Client: The target is the STAS-like domain-containing protein from Bacteroides caecimuris: MKEIKVDNLVTLHQGVIPNEGKPIYDQIKEALNKKEEVSLDFAGIELMTTAFLNVAIGNLYKDYSSDFIKQYLKLQNVSVENARRIKKVTDTAKLFYKDTALFEKNIKSILDGDIK

The starting minibinder is: SEVDYEIVYKAAYEYFGMDEEEEDDGQNIFLEELKDKKGNTYFLVFPRPYGKYYLFLFRDGKLYFIKEL

Modelled complex:
């Protein structure tokens, strides 16, 4: 099992800078692609924002089902308050990625018309 | 990506008049970066609870509204 300690990857012991979520996302994605269990450890982190969590965790829902993520990604040392923030983020990400295919035609017409 | 997402999220929350720290758990913003073939950067933005997608151009540290989808 791979273990990721969030406090090793963020500044000021806080999950608040969205771009600091990218290394976390990358390490989780690496484990998921290998079908390896991965633990994300929030010890020492009290403050976190939905923007940071969108980048670190929410973006995983683009490429992986919720069931797959639940099977392989484990969260540790999460307060009740932060568990609610994470759930809000993951629920929103699921909705976002479920529905974007419905609007792909409009997006293609605005951006280039040649998006494949 | 070379985009500073802190700037993008701040601009998005400001555009929709939302506060990330709101205790109403139904409110937050999700967004995804998109590029066109010329290299212009856009964001597809999904503010809950509105339930709609909003397309913005991101240029010079600012969001410029294009269209609601």
């Amino acid at each position: 099992m791979k273990e990721i300690k969030v406090d090793n990857l963020v500044t000021l012991h806080q999950g608040v800078i969205p771009n600091e979520g990218k290394p976390i996302y990358d390490q989780i994605k690496e484990a998921l692609n290998k079908k390896e269990e991965v633990s994300l450890d929030f010890a020492g982190i009290e403050l976190m924002t939905t923007a940071f969590l969108n980048v670190a965790i929410g973006n995983l829902y683009k490429d992986y089902s919720s069931d797959f993520i639940k099977q392989y990604l484990k969260l540790q040392n999460v307060s009740v308050e932060n568990a609610r923030r994470i759930k809000k983020v993951t629920d929103t990400a699921k909705l976002f990625y479920k529905d974007t295919a419905l609007f792909e035609k409009n997006i293609k017409s605005i951006l280039d018309g040649d998006i494949k | 990506s070379e985009v500073d997402y802190e700037i993008v999220y701040k601009a998005a929350y400001e555009y929709f008049g939302m506060d990330e720290e709101e205790e109403d758990d139904g409110q937050n913003i999700f967004l995804e970066e998109l590029k066109d073939k010329k290299g212009n950067t856009y964001f597809l933005v999904f503010p809950r609870p509105y339930g709609k997608y909003y397309l913005f151009l991101f240029r010079d540290g600012k969001l410029y509204f294009i269209k609601e989808l």

Consultant: Every structure here is computed, and each effect on binding comes from a calculation rather than an experiment.

Client: What do E20L, Y42W and F46Y do in the first trial?

Consultant: Their predicted effect is negative. The binder's Glu20 hydrogen-bonds to the target's Thr49, Thr50 and Ala51 backbone, which leucine's side chain cannot do. The new aromatics keep their predecessors' partners, so the lost bonds are the likeliest cost.

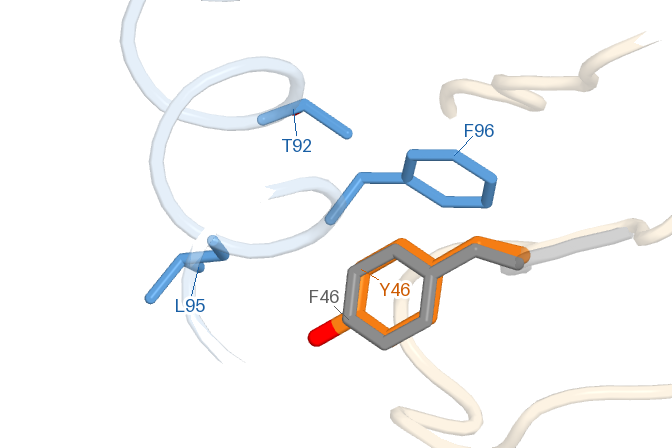
F46Y beside the target's Thr92, Leu95 and Phe96, with the old side chain gray, the new orange and target residues blue. These views use one predicted model apiece and draw its polar contacts as dashes; a bond that most other predictions lack is treated as absent in the text.

Client: What about E20R, L44F and I66N?

Consultant: The predicted effect is negative here too. Arginine keeps none of Glu20's contacts, while the binder's Phe44 adds the target's Thr100, and position 66 stays off the interface. Losing the glutamate may again be responsible.

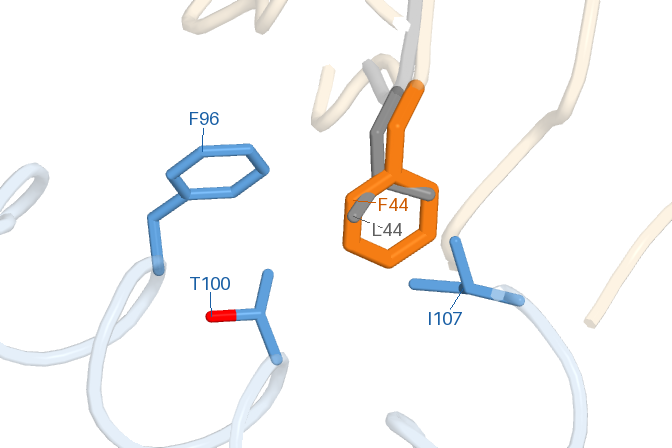
L44F with the target's Phe96, Thr100 and Ile107.

Client: And Y9W, Q27Y and I29V?

Consultant: Together they have a positive predicted effect, making this the incumbent. On the binder's first helix, Trp9 trades tyrosine's hydrogen bond to the target's Asn54 for broader packing that takes in Asn54 and Val55, a plausible gain. Positions 27 and 29 lose their backbone hydrogen bonds, but the binder's Leu31 forms one with Asn54. Its Glu20 also releases the target's Thr49, so that contact appears dispensable.

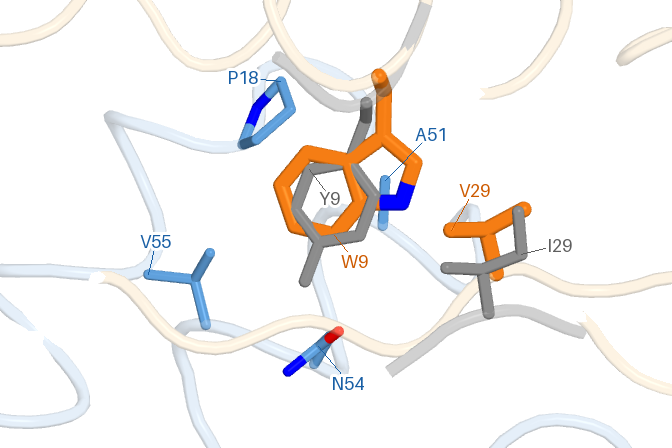
Y9W and I29V near the target's Pro18, Ala51, Asn54 and Val55.

Client: How do Y5A, E23N and L69M compare with that?

Consultant: The predicted effect is strongly negative, with no reliable binding arrangement. Alanine removes the binder's Tyr5 ring from the target's Pro18, Asn19 and Val55. I suspect that loss, though the mutations cannot be separated.

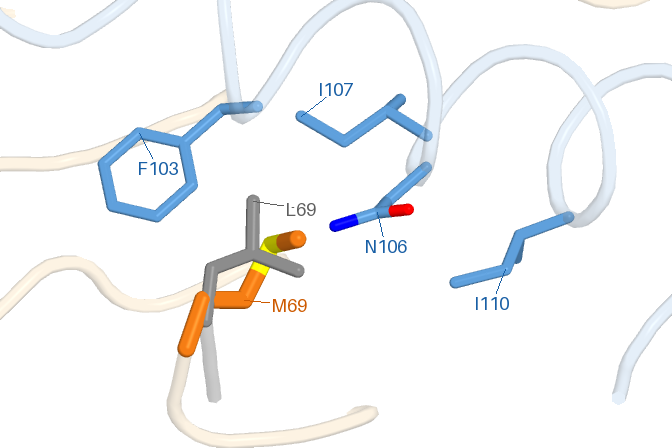
L69M with the target's Phe103, Asn106, Ile107 and Ile110.

Client: What happens with D4A alone?

Consultant: It has a large negative predicted effect, and the binder's placement becomes uncertain. Its loop residue Asp4 only grazes the target's Asn19, so the contacts do not explain this.

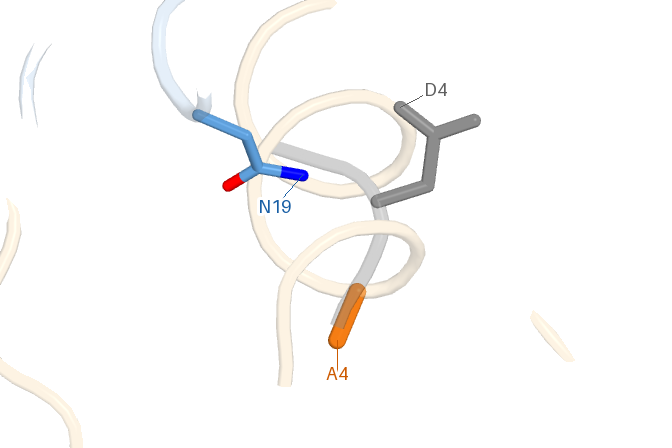
D4A beside the target's Asn19.

Client: How about G26W, F30Q and L69W?

Consultant: Their predicted effect is sharply negative. Phe30, on the binder's first strand, nestles among the target's Asn54, Gly58, Thr92, Ala93, Phe96 and Tyr97. Glutamine hydrogen-bonds to Asn59 but retains only the Phe96 packing, probably leaving this hollow underfilled. The new tryptophans add little beyond reaching the target's Ile110 from position 69.

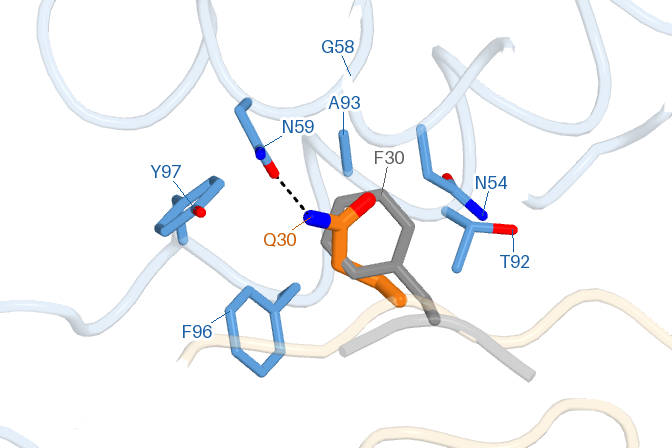
F30Q among the target's Asn54, Gly58, Asn59, Phe96 and Tyr97.

Client: And F30Q with E32D and D36E?

Consultant: Again the predicted effect is strongly negative. The binder's Gln30 now hydrogen-bonds to the target's Asn54, still without replacing the ring's packing. Asp32 preserves the salt bridge to the target's Lys62, while Glu36 leaves the target's Leu111 and approaches its like-charged Asp112, a possible further penalty.

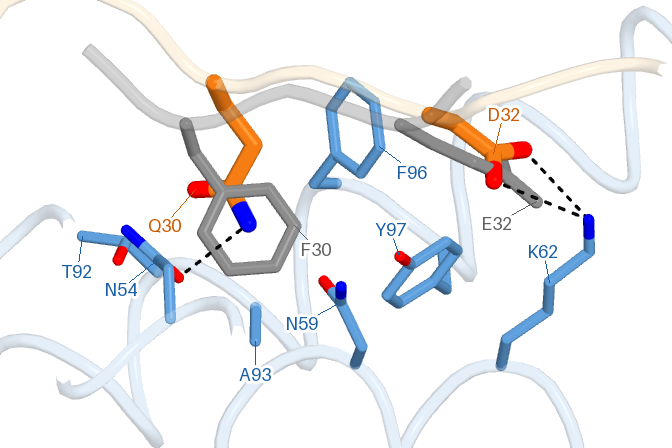
F30Q and E32D near the target's Asn54, Lys62, Phe96 and Tyr97.

Client: What does Y53H do?

Consultant: Its predicted effect is negative. The binder's loop residue Tyr53 lies against the target's Phe96, Asp99, Thr100 and Phe103, hydrogen-bonding to Asp99. Histidine keeps only Phe96, suggesting that tyrosine's reach and hydroxyl matter.

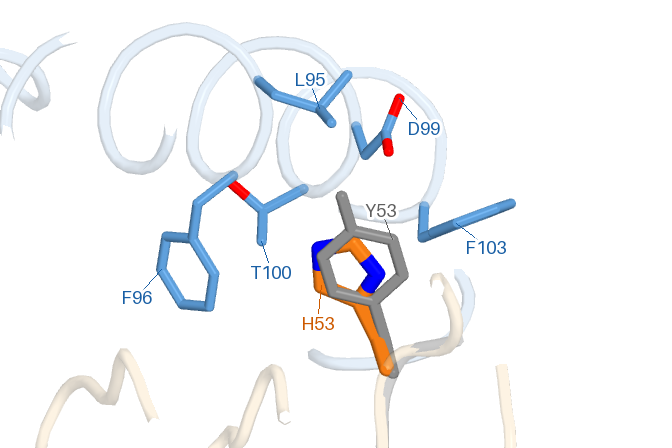
Y53H with the target's Phe96, Asp99, Thr100 and Phe103.

Client: What comes of D4T, L31A and E32R?

Consultant: A large negative predicted effect, with no dependable model of the complex. Arginine replaces the binder's Glu32, the salt-bridge partner of the target's Lys62, and could repel it. However, changing the binder's Asp4 is already costly alone.

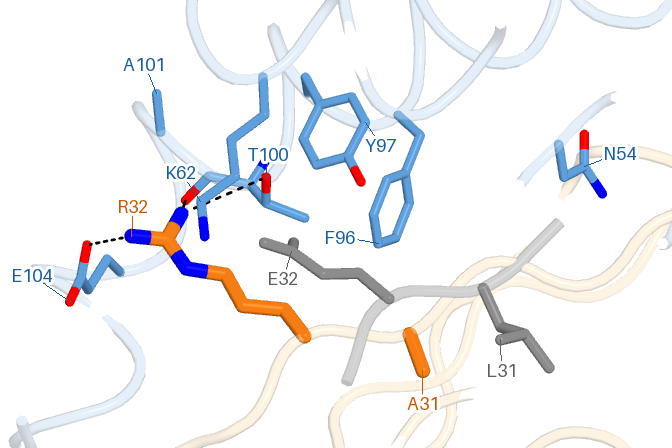
E32R and L31A near the target's Asn54, Lys62, Phe96 and Tyr97.

Client: And D24E, L31E and L44A?

Consultant: The predicted effect is heavily negative, and the docking is unresolved. Leu44, on the binder's second strand, covers the target's Phe96 and Thr100, which alanine is probably too short to do. Glutamate at 31 might also disturb the strand bonded to the target's Asn54.

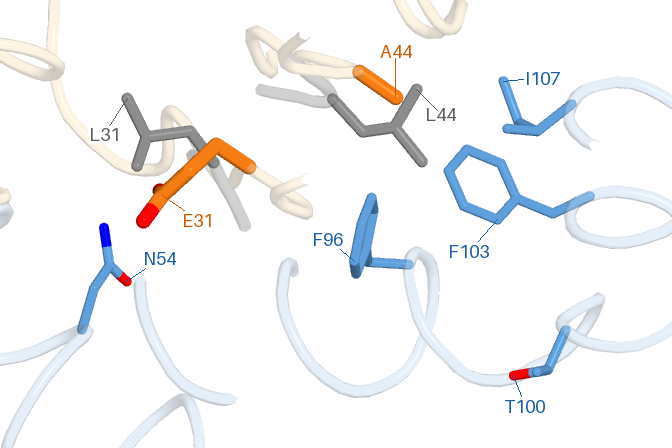
L44A and L31E near the target's Asn54, Phe96 and Thr100.

Client: How do W9F, E23D and E32M fare?

Consultant: They have a strongly negative predicted effect. The binder's Phe9 falls short of the target's Val55, and Asp23 loses a glancing contact with its Thr50. Methionine at 32 adds packing on the target's Phe103 but cannot form the Lys62 salt bridge, so extra packing seems a poor substitute for charge.

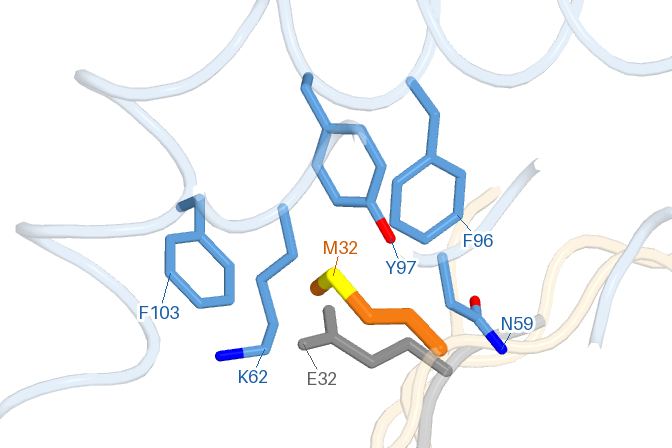
E32M with the target's Lys62, Phe96, Tyr97 and Phe103.

Client: What about G26P, L44E and R48L?

Consultant: The predicted effect is very negative, leaving no trustworthy complex. Glutamate at 44 would bring charge against the target's nonpolar Phe96, proline could constrain the binder's loop, and leucine forfeits Arg48's hydrogen bond to the target's Thr92. Any of these could contribute.

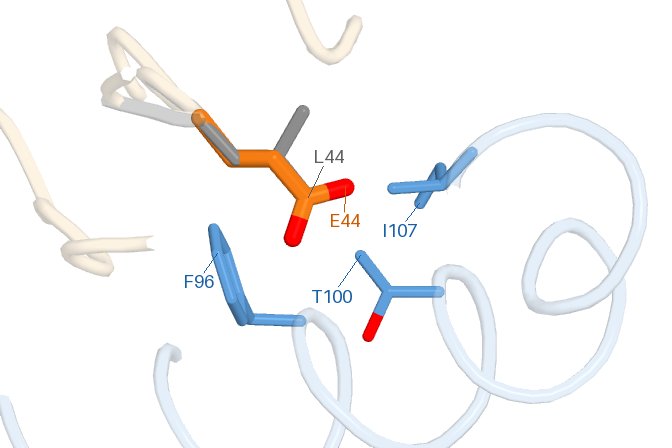
L44E laid onto the incumbent's pose, beside the target's Phe96, Thr100 and Ile107.

Client: And W9Q, F30I and E32F?

Consultant: Their predicted effect is steeply negative, and no clear binding mode emerges. The binder gives up the well-packed Trp9 and Phe30 rings along with its charge opposite the target's Lys62, so no single cause stands out.

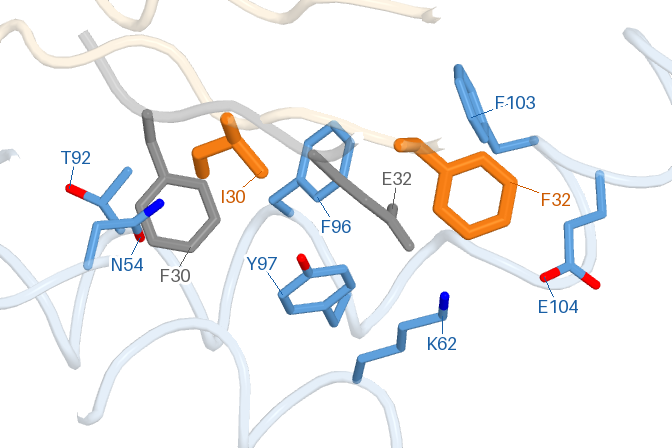
F30I and E32F near the target's Asn54, Lys62, Phe96 and Tyr97.

Client: What does E32Y do by itself?

Consultant: The predicted effect is strongly negative, without a credible placement. The binder's Glu32 packs against the target's Phe96 and Tyr97 while pairing with Lys62. Tyrosine is bulkier and uncharged, and this isolated mutation supports a preference for an acid here.

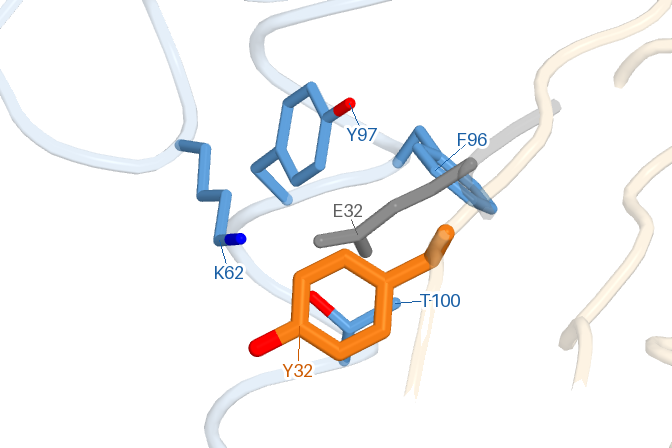
E32Y with the target's Lys62, Phe96, Tyr97 and Thr100.

Client: And N28Y?

Consultant: Its predicted effect is positive, and it becomes the incumbent. Asn28, on the binder's first strand, packs only against the target's Thr50. Tyrosine keeps that, lies along Lys88, and hydrogen-bonds to Thr92 and the Lys88 backbone. A long ring with a polar tip seems to suit this spot. The binder's Phe30 also gains the target's Val89.

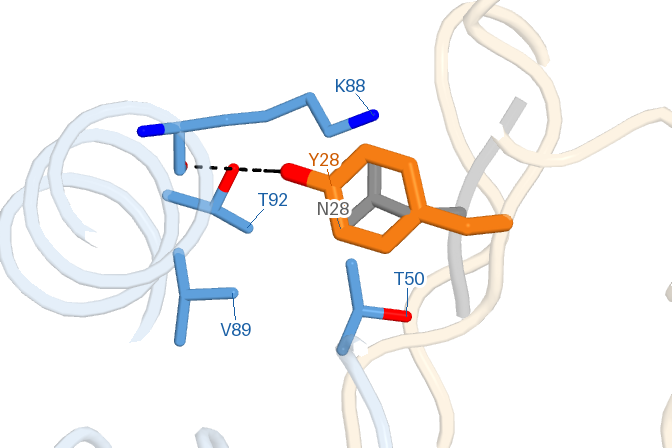
N28Y among the target's Thr50, Lys88, Val89 and Thr92.

Client: How do V29W, D36Q and L44K compare?

Consultant: They bring a large negative predicted effect. The binder's Trp29 merely brushes the target's Asn54, and Gln36 loses hold of its Leu111. Lysine at 44 hydrogen-bonds to the target's Phe96 backbone, but carrying charge between Phe96 and Phe103 may be costly.

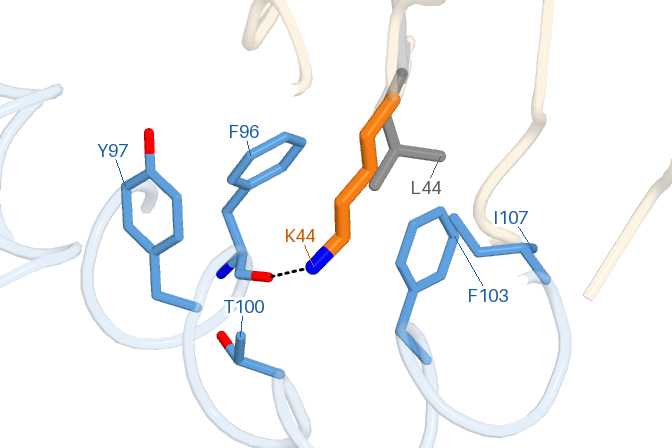
L44K near the target's Phe96, Thr100 and Phe103.

Client: What about D4K, E23M and Y28E?

Consultant: The predicted effect is severely negative, and the binder has no convincing position. Its Glu23 hydrogen-bonds to the target's Thr50 in the incumbent, which methionine is ill suited to do. The Tyr28 ring and the sensitive Asp4 also go, so the cause is ambiguous.

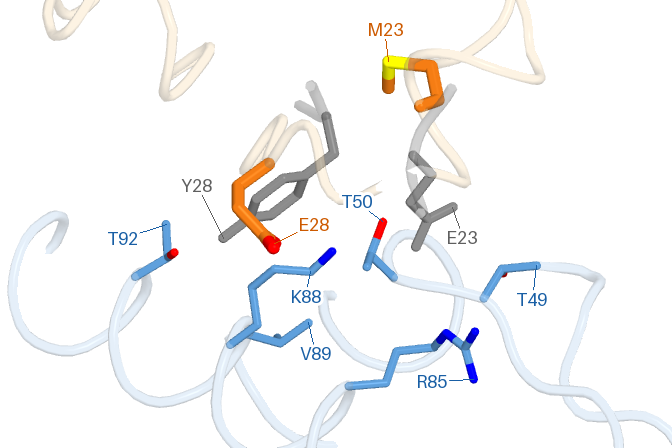
Y28E and E23M laid onto the incumbent's pose, near the target's Thr50, Lys88 and Thr92.

Client: And Y42F, R48L and L69M?

Consultant: Their predicted effect is about neutral, so the incumbent stays. The binder's Phe42 still meets the target's Leu111 and Leu48 its Thr92, while Met69 adds the target's Phe103 and Asn106. Nonpolar packing seems sufficient at these positions, which suggests R48L and L69M are not behind the earlier setbacks.

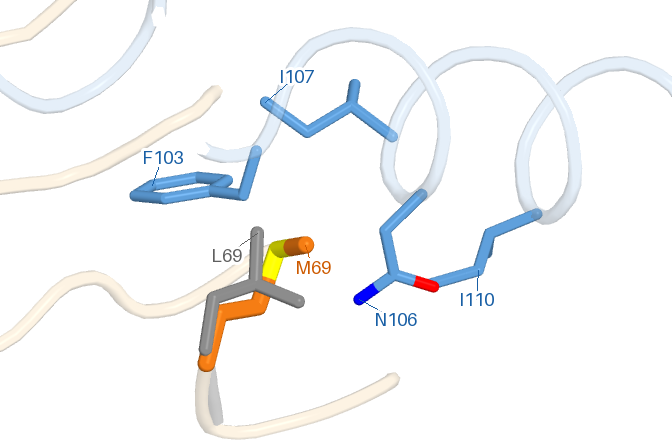
L69M beside the target's Phe103, Asn106, Ile107 and Ile110.

Client: What do E6Q, Y27Q and D36N do?

Consultant: The predicted effect is positive, and all are carried forward. The binder's Gln6 still rests on the target's Pro18, and position 27 returns to glutamine without lasting contact. Asn36 keeps its packing on the target's Leu111 and gains a hydrogen bond to that backbone. Its amide can donate where aspartate cannot, and removes charge near the target's Asp112, a plausible but unisolated explanation.

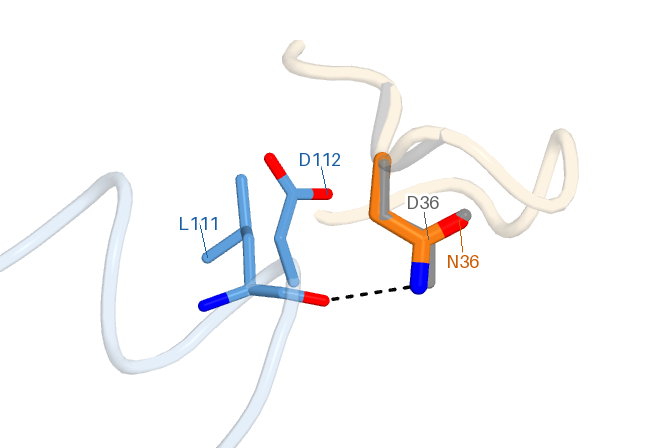
D36N with the target's Leu111 and Asp112.

Client: Which design is best overall?

Consultant: That one, with E6Q, Y9W, N28Y, I29V and D36N relative to the start. Its modelled interface is confident, and the cumulative predicted effect is strongly positive. Its sequence is: SEVDYQIVWKAAYEYFGMDEEEEDDGQYVFLEELKNKKGNTYFLVFPRPYGKYYLFLFRDGKLYFIKEL

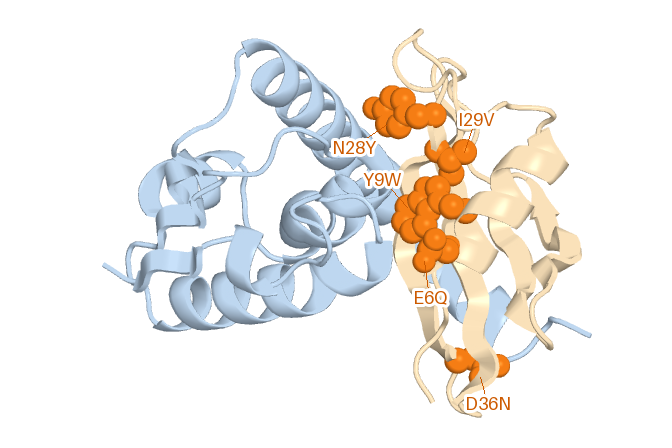
The final complex, with the target pale blue, the binder pale orange and side chains that differ from the start as orange spheres.

Client: What does this target want from a binder?

Consultant: The predictions favor large aromatics on its helices: the binder's Tyr5 and Trp9 over the target's Pro18 and Val55, Phe30 between Gly58 and Phe96, Tyr28 along Lys88 and Thr92, and Tyr53 by Asp99. They also favor an acid at binder position 32 facing the target's Lys62, a hydrophobic residue at 44 against Phe96, and a short amide at 36 beside Leu111.

They disfavor replacing the binder's Asp4, shrinking those aromatics, removing the charge at 32, or putting a charged or tiny residue at 44. The evidence is most direct for positions 4, 28, 32 and 53, each changed alone; the rest is inferred from combined mutations.